Client: The target is a MIP18 family-like domain-containing protein from Hymenobacteraceae: METPAPDRTQEVYDVLKYIIDPEIGVNIVDLGLVYDVTITDQEIHVEMTLTTPGCPMSNTITMATEQILLRKFPHRQVTVELVWTPAWTPERISAEGLEQL

The starting design is a 77-residue minibinder: SISRREYMRRALIWAINAMKIVADDKIRELEDNGLLGAARRLKARADSLIERAENAVDNKDYDEADKIFKEIVRALN

The two are predicted to dock like this:
């Protein structure tokens, strides 16, 4: 029986922590912007949001985020999806994120 | 209420900062593999493109900044 090791998902979150929200200055994982990560041997899929909806350059954000993941996981297909539901709220900020505010 | 242009600026800063991370990682990989000349050439190219993209953002030329961002993506792949 083979299941993905928990550290595979954590590896993806750790890579995403390199990305700093330029408005707030805190990484996007600690801000609670990453809603879901799915990883298999072939694919990584990330659902994430932004602190305010209506970003006109959503493709630029998803492409840039995909490039970071592709760099660290070059043999997987990477898809980053922006979602707006549920809406982000500051309650999603982690304890670590709160310390940086 | 954040203006459309402020959103464009924030998105481009996000994108450029992401490309700095990608470039640093690829340059380190080249160095770790002993490809020091290739690493130096890539660093020079990436630094130049990133500076141009940041200058475009500072000048509020967001269409140009996005074009340069895509050029960085191509240079790093």
């Amino acid at each position: 029986m083979e299941t993905p090791a928990p550290d595979r998902t954590q590896e993806v979150y750790d890579v995403l922590k390199y990305i700093i929200d330029p408005e707030i200055g805190v990484n996007i994982v600690d801000l609670g912007l990453v809603y879901d990560v799915t990883i298999t041997d072939q694919e990584i899929h990330v659902e994430m949001t932004l602190t305010t909806p209506g970003c006109p350059m959503s493709n630029t954000i998803t492409m840039a985020t995909e490039q970071i993941l592709l760099r660290k996981f070059p043999h997987r297909q990477v898809t980053v999806e922006l979602v707006w539901t549920p809406a982000w709220t500051p309650e999603r900020i982690s304890a670590e994120g709160l310390e940086q505010l | 209420s954040i203006s459309r242009r402020e959103y464009m600026r924030r998105a481009l800063i996000w994108a450029i900062n992401a490309m700095k991370i990608v470039a640093d990682d690829k340059i380190r990989e080249l160095e770790d593999n002993g490809l020091l000349g290739a690493a130096r050439r890539l660093k020079a190219r990436a630094d130049s493109l990133i500076e141009r993209a940041e200058n475009a953002v500072d000048n509020k030329d967001y269409d140009e900044a996005d074009k340069i961002f895509k050029e960085i993506v191509r240079a790093l792949n």

How does it sit?

Consultant: Structures and outcomes alike are computed here, with nothing measured at the bench. The binder's first helix runs from the target loops bearing Pro22 and Met57, across Ile61, Ala64 and Ile68, to Arg71 and Lys72. Its third helix meets target Met57, Thr60, Met63, Ala64 and Gln67.

Client: Taking binder replacements in turn, is Val73Ala beneficial, detrimental or neutral?

Consultant: Strongly detrimental, by prediction. Val73, in the third helix, rests against target Gln67. Alanine still touches it, but binder Asn77 loses its hydrogen bond there. Valine's bulk may steady this end.

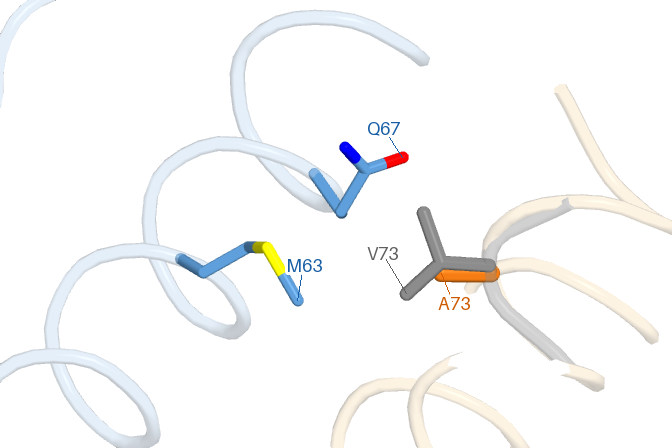
Val73Ala beside target Met63 and Gln67, with the old side chain gray, the new one orange and target residues blue. Only one of the repeated predictions is pictured each time, with dashes for its possible hydrogen bonds; the description keeps to bonds found in a majority of the models.

Client: How does Ala11Met affect affinity?

Consultant: Predicted affinity drops sharply. Ala11, in the first helix, fits against target Met57 and Ile61. Methionine also reaches target Leu50 and Cys55, but binder Trp14 loses its hydrogen bond to target Thr65. The longer chain probably crowds the site.

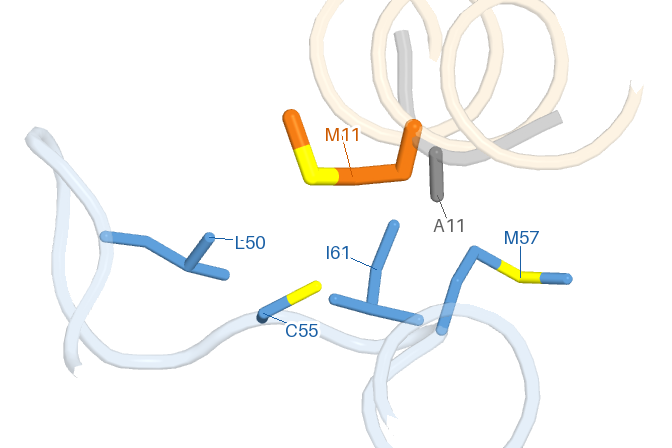
Ala11Met with target Leu50, Cys55, Met57 and Ile61.

Client: How does Glu29Asp compare with the running best?

Consultant: It matches closely in modelled affinity, so Glu29 stays. Either acid forms a salt bridge from the first helix to target Arg71, suggesting some latitude in length.

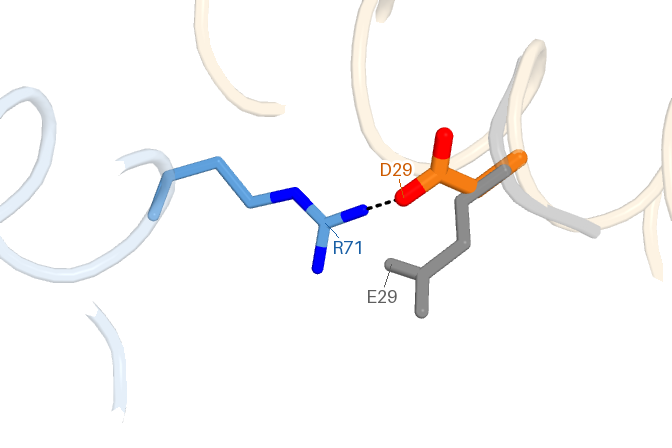
Glu29Asp with target Arg71.

Client: Would Phe69Met make binding worse or better?

Consultant: Much worse, as predicted affinity goes. This third-helix ring covers target Thr60, Met63 and Ala64, whereas methionine finds no lasting contact. A flexible chain apparently cannot stand in for that broad, rigid face.

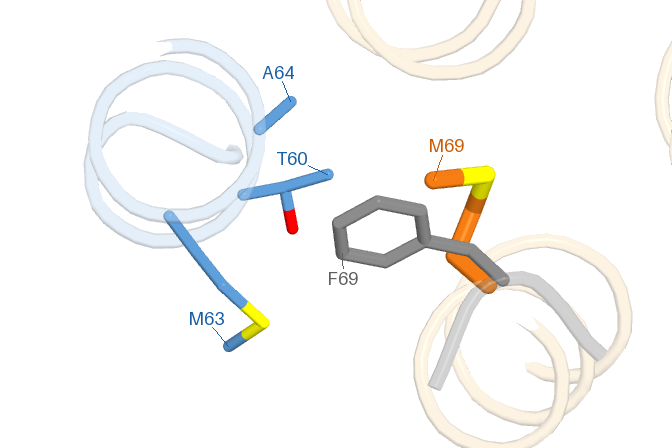
Phe69Met with target Thr60, Met63 and Ala64.

Client: Which label fits Trp14Lys?

Consultant: Detrimental, with a large predicted loss. From the first helix, tryptophan nestles among target Ile19, Ile28, Met48, Leu50 and Ile61 and hydrogen-bonds to Thr65. Lysine instead touches target Pro22 and pairs with Asp21. Its charge likely suits the hydrophobic pocket poorly.

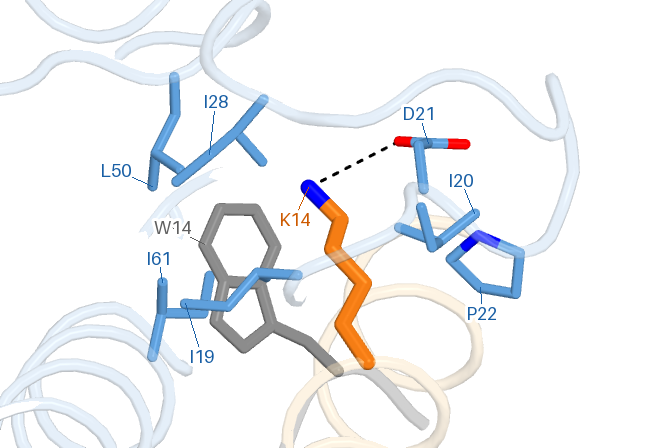
Trp14Lys with target residues including Ile19, Asp21, Pro22, Ile28, Leu50 and Ile61.

Client: What does Val22Leu do to affinity?

Consultant: Computed affinity falls steeply. Both first-helix side chains contact target Gln67, Ile68 and Arg71, while that arginine loses binder Lys26 and gains a hydrogen bond to the backbone of binder Asp25. These changes don't explain so large a loss.

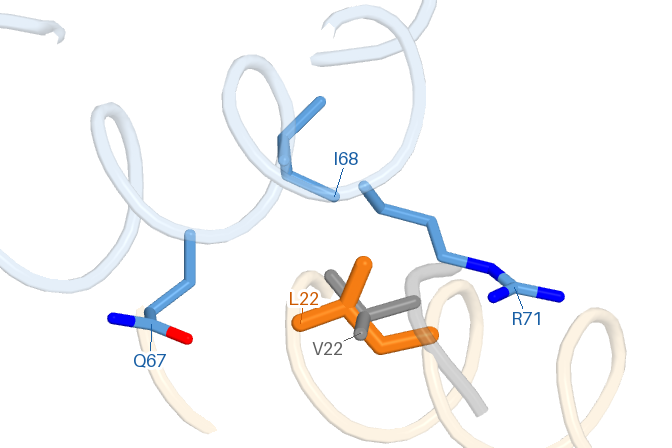
Val22Leu with target Gln67, Ile68 and Arg71.

Client: How does the Arg10Pro/Ala18Lys candidate measure up?

Consultant: It is predicted to fall far short of the running best. Arg10 forms a salt bridge with target Glu23, and Ala18 faces target Ala64 and Ile68, but the candidate cannot be placed reliably. Proline may disrupt the first helix, or lysine may bury a charge; neither is isolated.

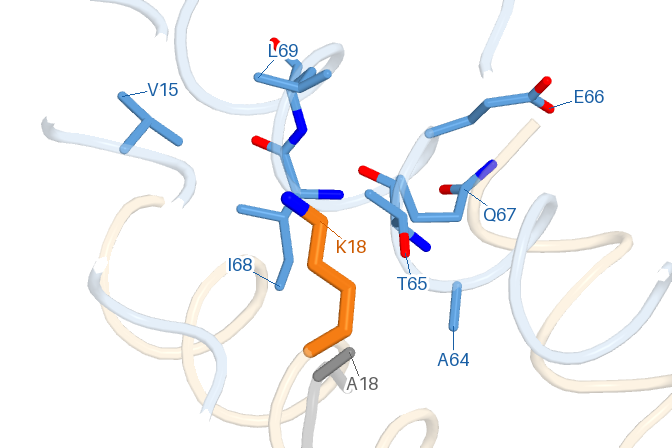
Ala18Lys, with the candidate laid onto the earlier design's pose, near target Ala64, Thr65 and Ile68.

Client: Would Ala15Leu help or hurt?

Consultant: It is expected to hurt badly. Ala15, in the first helix, only grazes target Thr60 and Ala64. Leucine presses on target Thr60 and Ile61, and the binder shifts, suggesting too little room.

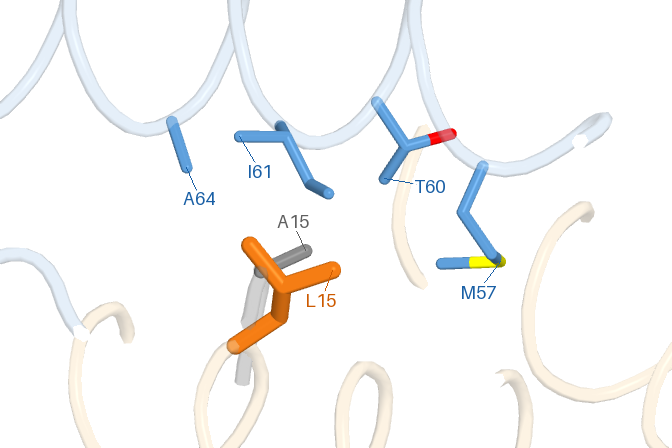
Ala15Leu with target Met57, Thr60, Ile61 and Ala64.

Client: How would you classify Asp25Asn?

Consultant: Neutral in the predictions, so Asp25 stays. Its salt bridges from the first helix to target Arg71 and Lys72 give way to a hydrogen bond with Arg71. An uncharged polar partner seems sufficient.

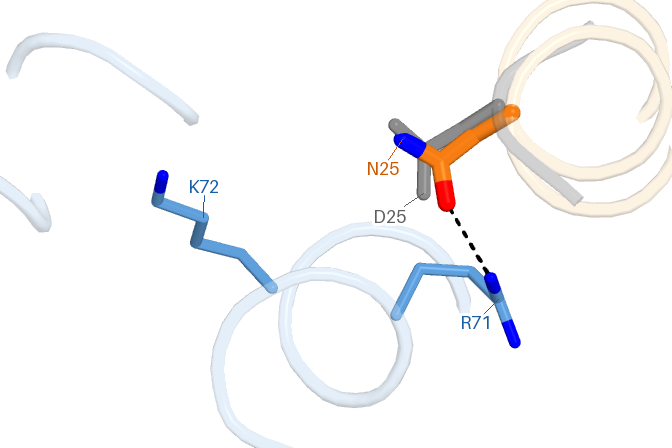
Asp25Asn with target Arg71 and Lys72.

Client: Evaluate the effect of Arg4Ile/Leu12Lys.

Consultant: Modelled affinity decreases greatly. Early in the first helix, Arg4 lies against target Pro56 and Leu12 against target Met57. The candidate has no dependable placement. A charge beside that methionine may be costly, but either replacement could be responsible.

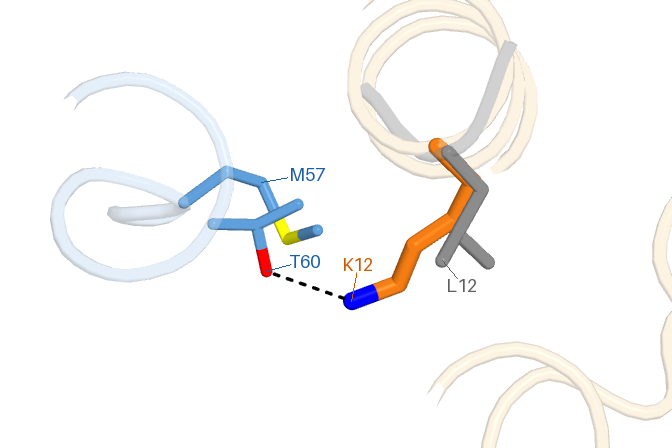
Leu12Lys with target Met57 and Thr60.

Client: Where does Tyr7Asn/Asp25Glu stand against the running best?

Consultant: About level in predicted affinity, so the starting design stays. Tyr7, in the first helix, lies along the target loop from Thr52 to Pro56 and hydrogen-bonds to its backbone; asparagine keeps only Pro56. Glu25 touches target Arg71 and Lys72, keeping the latter salt bridge. Tyrosine's contacts look dispensable, unless the replacements offset each other.

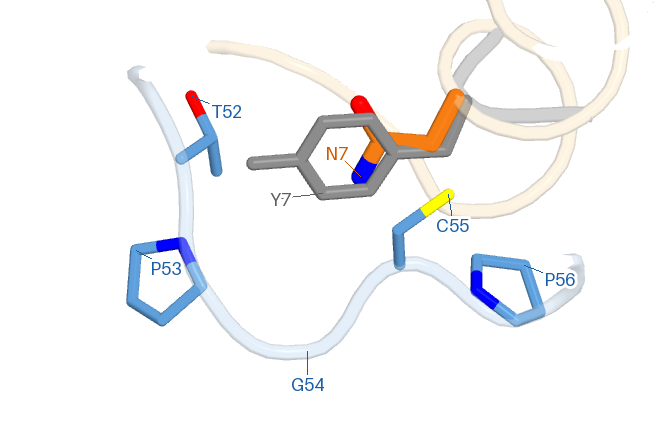
Tyr7Asn with the target loop from Thr52 to Pro56.

Client: Would binding be worse or better with Ala18Val?

Consultant: Better, by prediction, and this becomes the running best. Valine keeps target Ala64 but loses Ile68. Binder Tyr7 now touches target Pro22, whose backbone gains a hydrogen bond from binder Arg10. A little more nonpolar bulk may seat the helix more favorably.

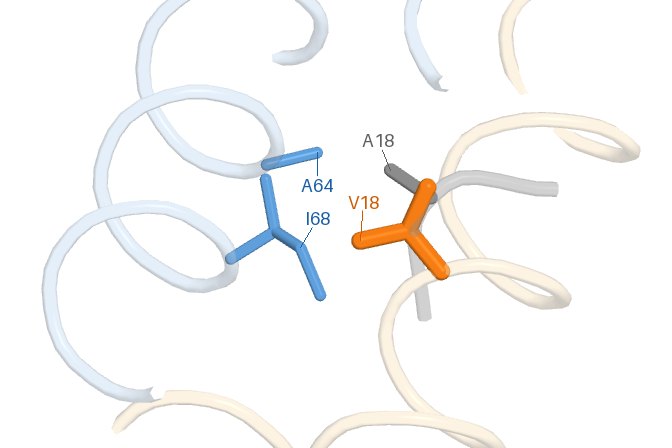
Ala18Val with target Ala64 and Ile68.

Client: On that background, is Val22Asn/Lys26Asp beneficial, detrimental or neutral?

Consultant: Highly detrimental to computed binding. Asn22 hydrogen-bonds to the backbone of target Gln67 but gives up valine's contact with target Ile68. A turn further along, Asp26 forms a salt bridge with target Arg71, which lysine only brushes. Lost hydrophobic packing may outweigh the polar gains, though the two effects cannot be separated.

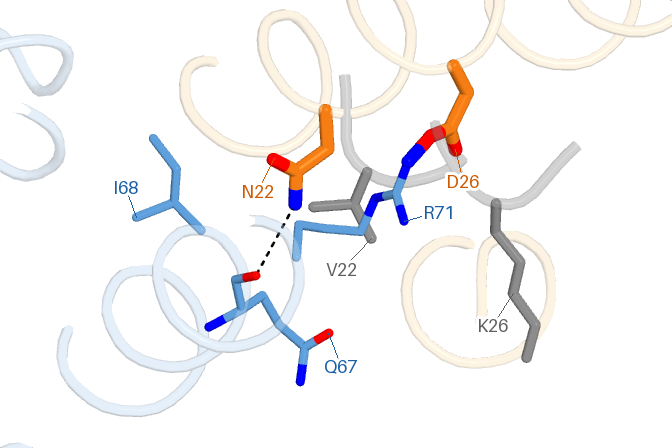
Val22Asn/Lys26Asp with target Gln67, Ile68 and Arg71.

Client: What is the effect of Trp14Thr/Ala46Ile?

Consultant: Predicted affinity increases, and both join Val18 in the running best. With Val18 present, Trp14 contacts target Tyr18, Ile19, Ile20, Ile61 and Ala64; threonine keeps Ile19 and Ile20. Binder Val18 gains target Tyr18 and Ile68, and binder Asp25 pairs with target Lys72. Position 46, in the second helix, makes no consistent target contact either way. Threonine may let the first helix settle, or isoleucine may support the fold, so neither gets sole credit.

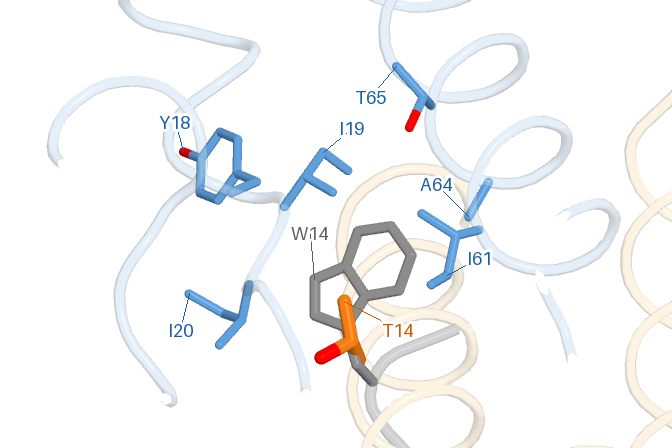
Trp14Thr with target Tyr18, Ile19, Ile20, Ile61, Ala64 and Thr65.

Client: How does Leu35Asp compare with that design?

Consultant: Their predicted affinities are close, and Leu35 stays. Neither side chain in this binder loop holds a target contact, which probably explains the tolerance.

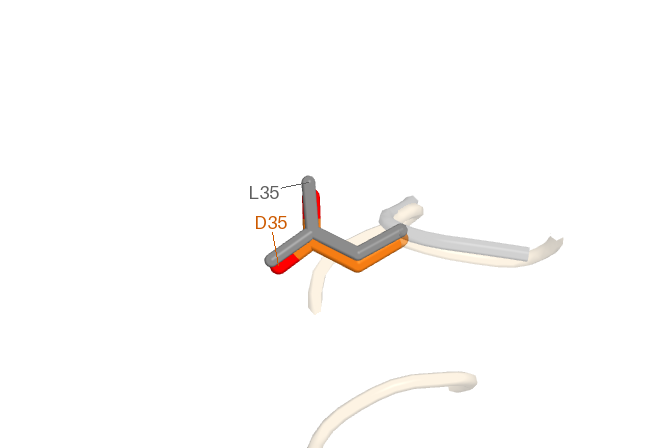
Leu35Asp, with no target residue near enough to draw.

Client: Would Arg4Lys weaken or strengthen binding?

Consultant: Neither, as modelled, so Arg4 remains. Both long, positive side chains lean on target Pro56 and appear interchangeable.

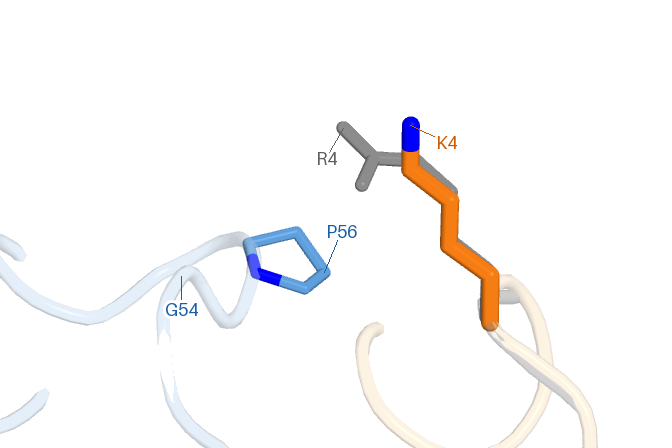
Arg4Lys with target Gly54 and Pro56.

Client: What label does Ile21Met get?

Consultant: Neutral for expected affinity, so Ile21 is kept. From the first helix, either residue meets target Tyr18 and Ile68, a patch that seems to accept both hydrophobic shapes.

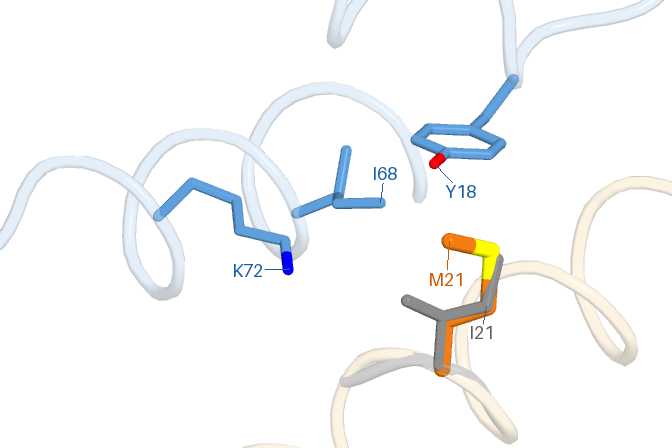
Ile21Met with target Tyr18, Ile68 and Lys72.

Client: Which design is best overall?

Consultant: The one carrying Trp14Thr/Ala18Val/Ala46Ile, with a confidently modelled interface and far better predicted binding than the start: SISRREYMRRALITAINVMKIVADDKIRELEDNGLLGAARRLKARIDSLIERAENAVDNKDYDEADKIFKEIVRALN

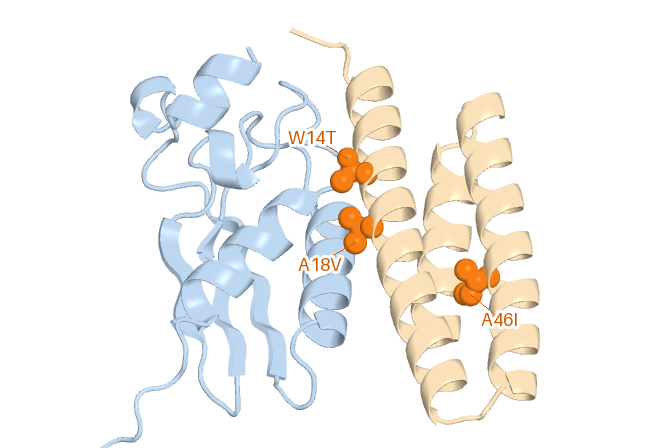
The final complex, with the target pale blue, the binder pale orange and side chains that differ from the start as orange spheres.

Client: What does this target want from a binder?

Consultant: The predictions favor closely fitted nonpolar side chains along the target surface from Met57 to Ile68. On the binder, that means alanine at 11 and 15, valine at 18, 22 and 73, and phenylalanine at 69. Threonine is favored at 14, at least alongside Val18 and Ile46. Facing target Arg71 and Lys72, binder position 25 accepts an acid or asparagine, and 29 takes either acid. Binder positions 4 and 21 tolerate similar side chains.

They disfavor extra bulk at binder positions 11, 15 and 22, trimming Val73, losing the Phe69 ring and putting lysine at 14. Arg10Pro/Ala18Lys, Arg4Ile/Leu12Lys and Val22Asn/Lys26Asp are also best avoided, though each is judged only as a pair. Overall, they favor a side chain that fits its space over one that merely adds contacts.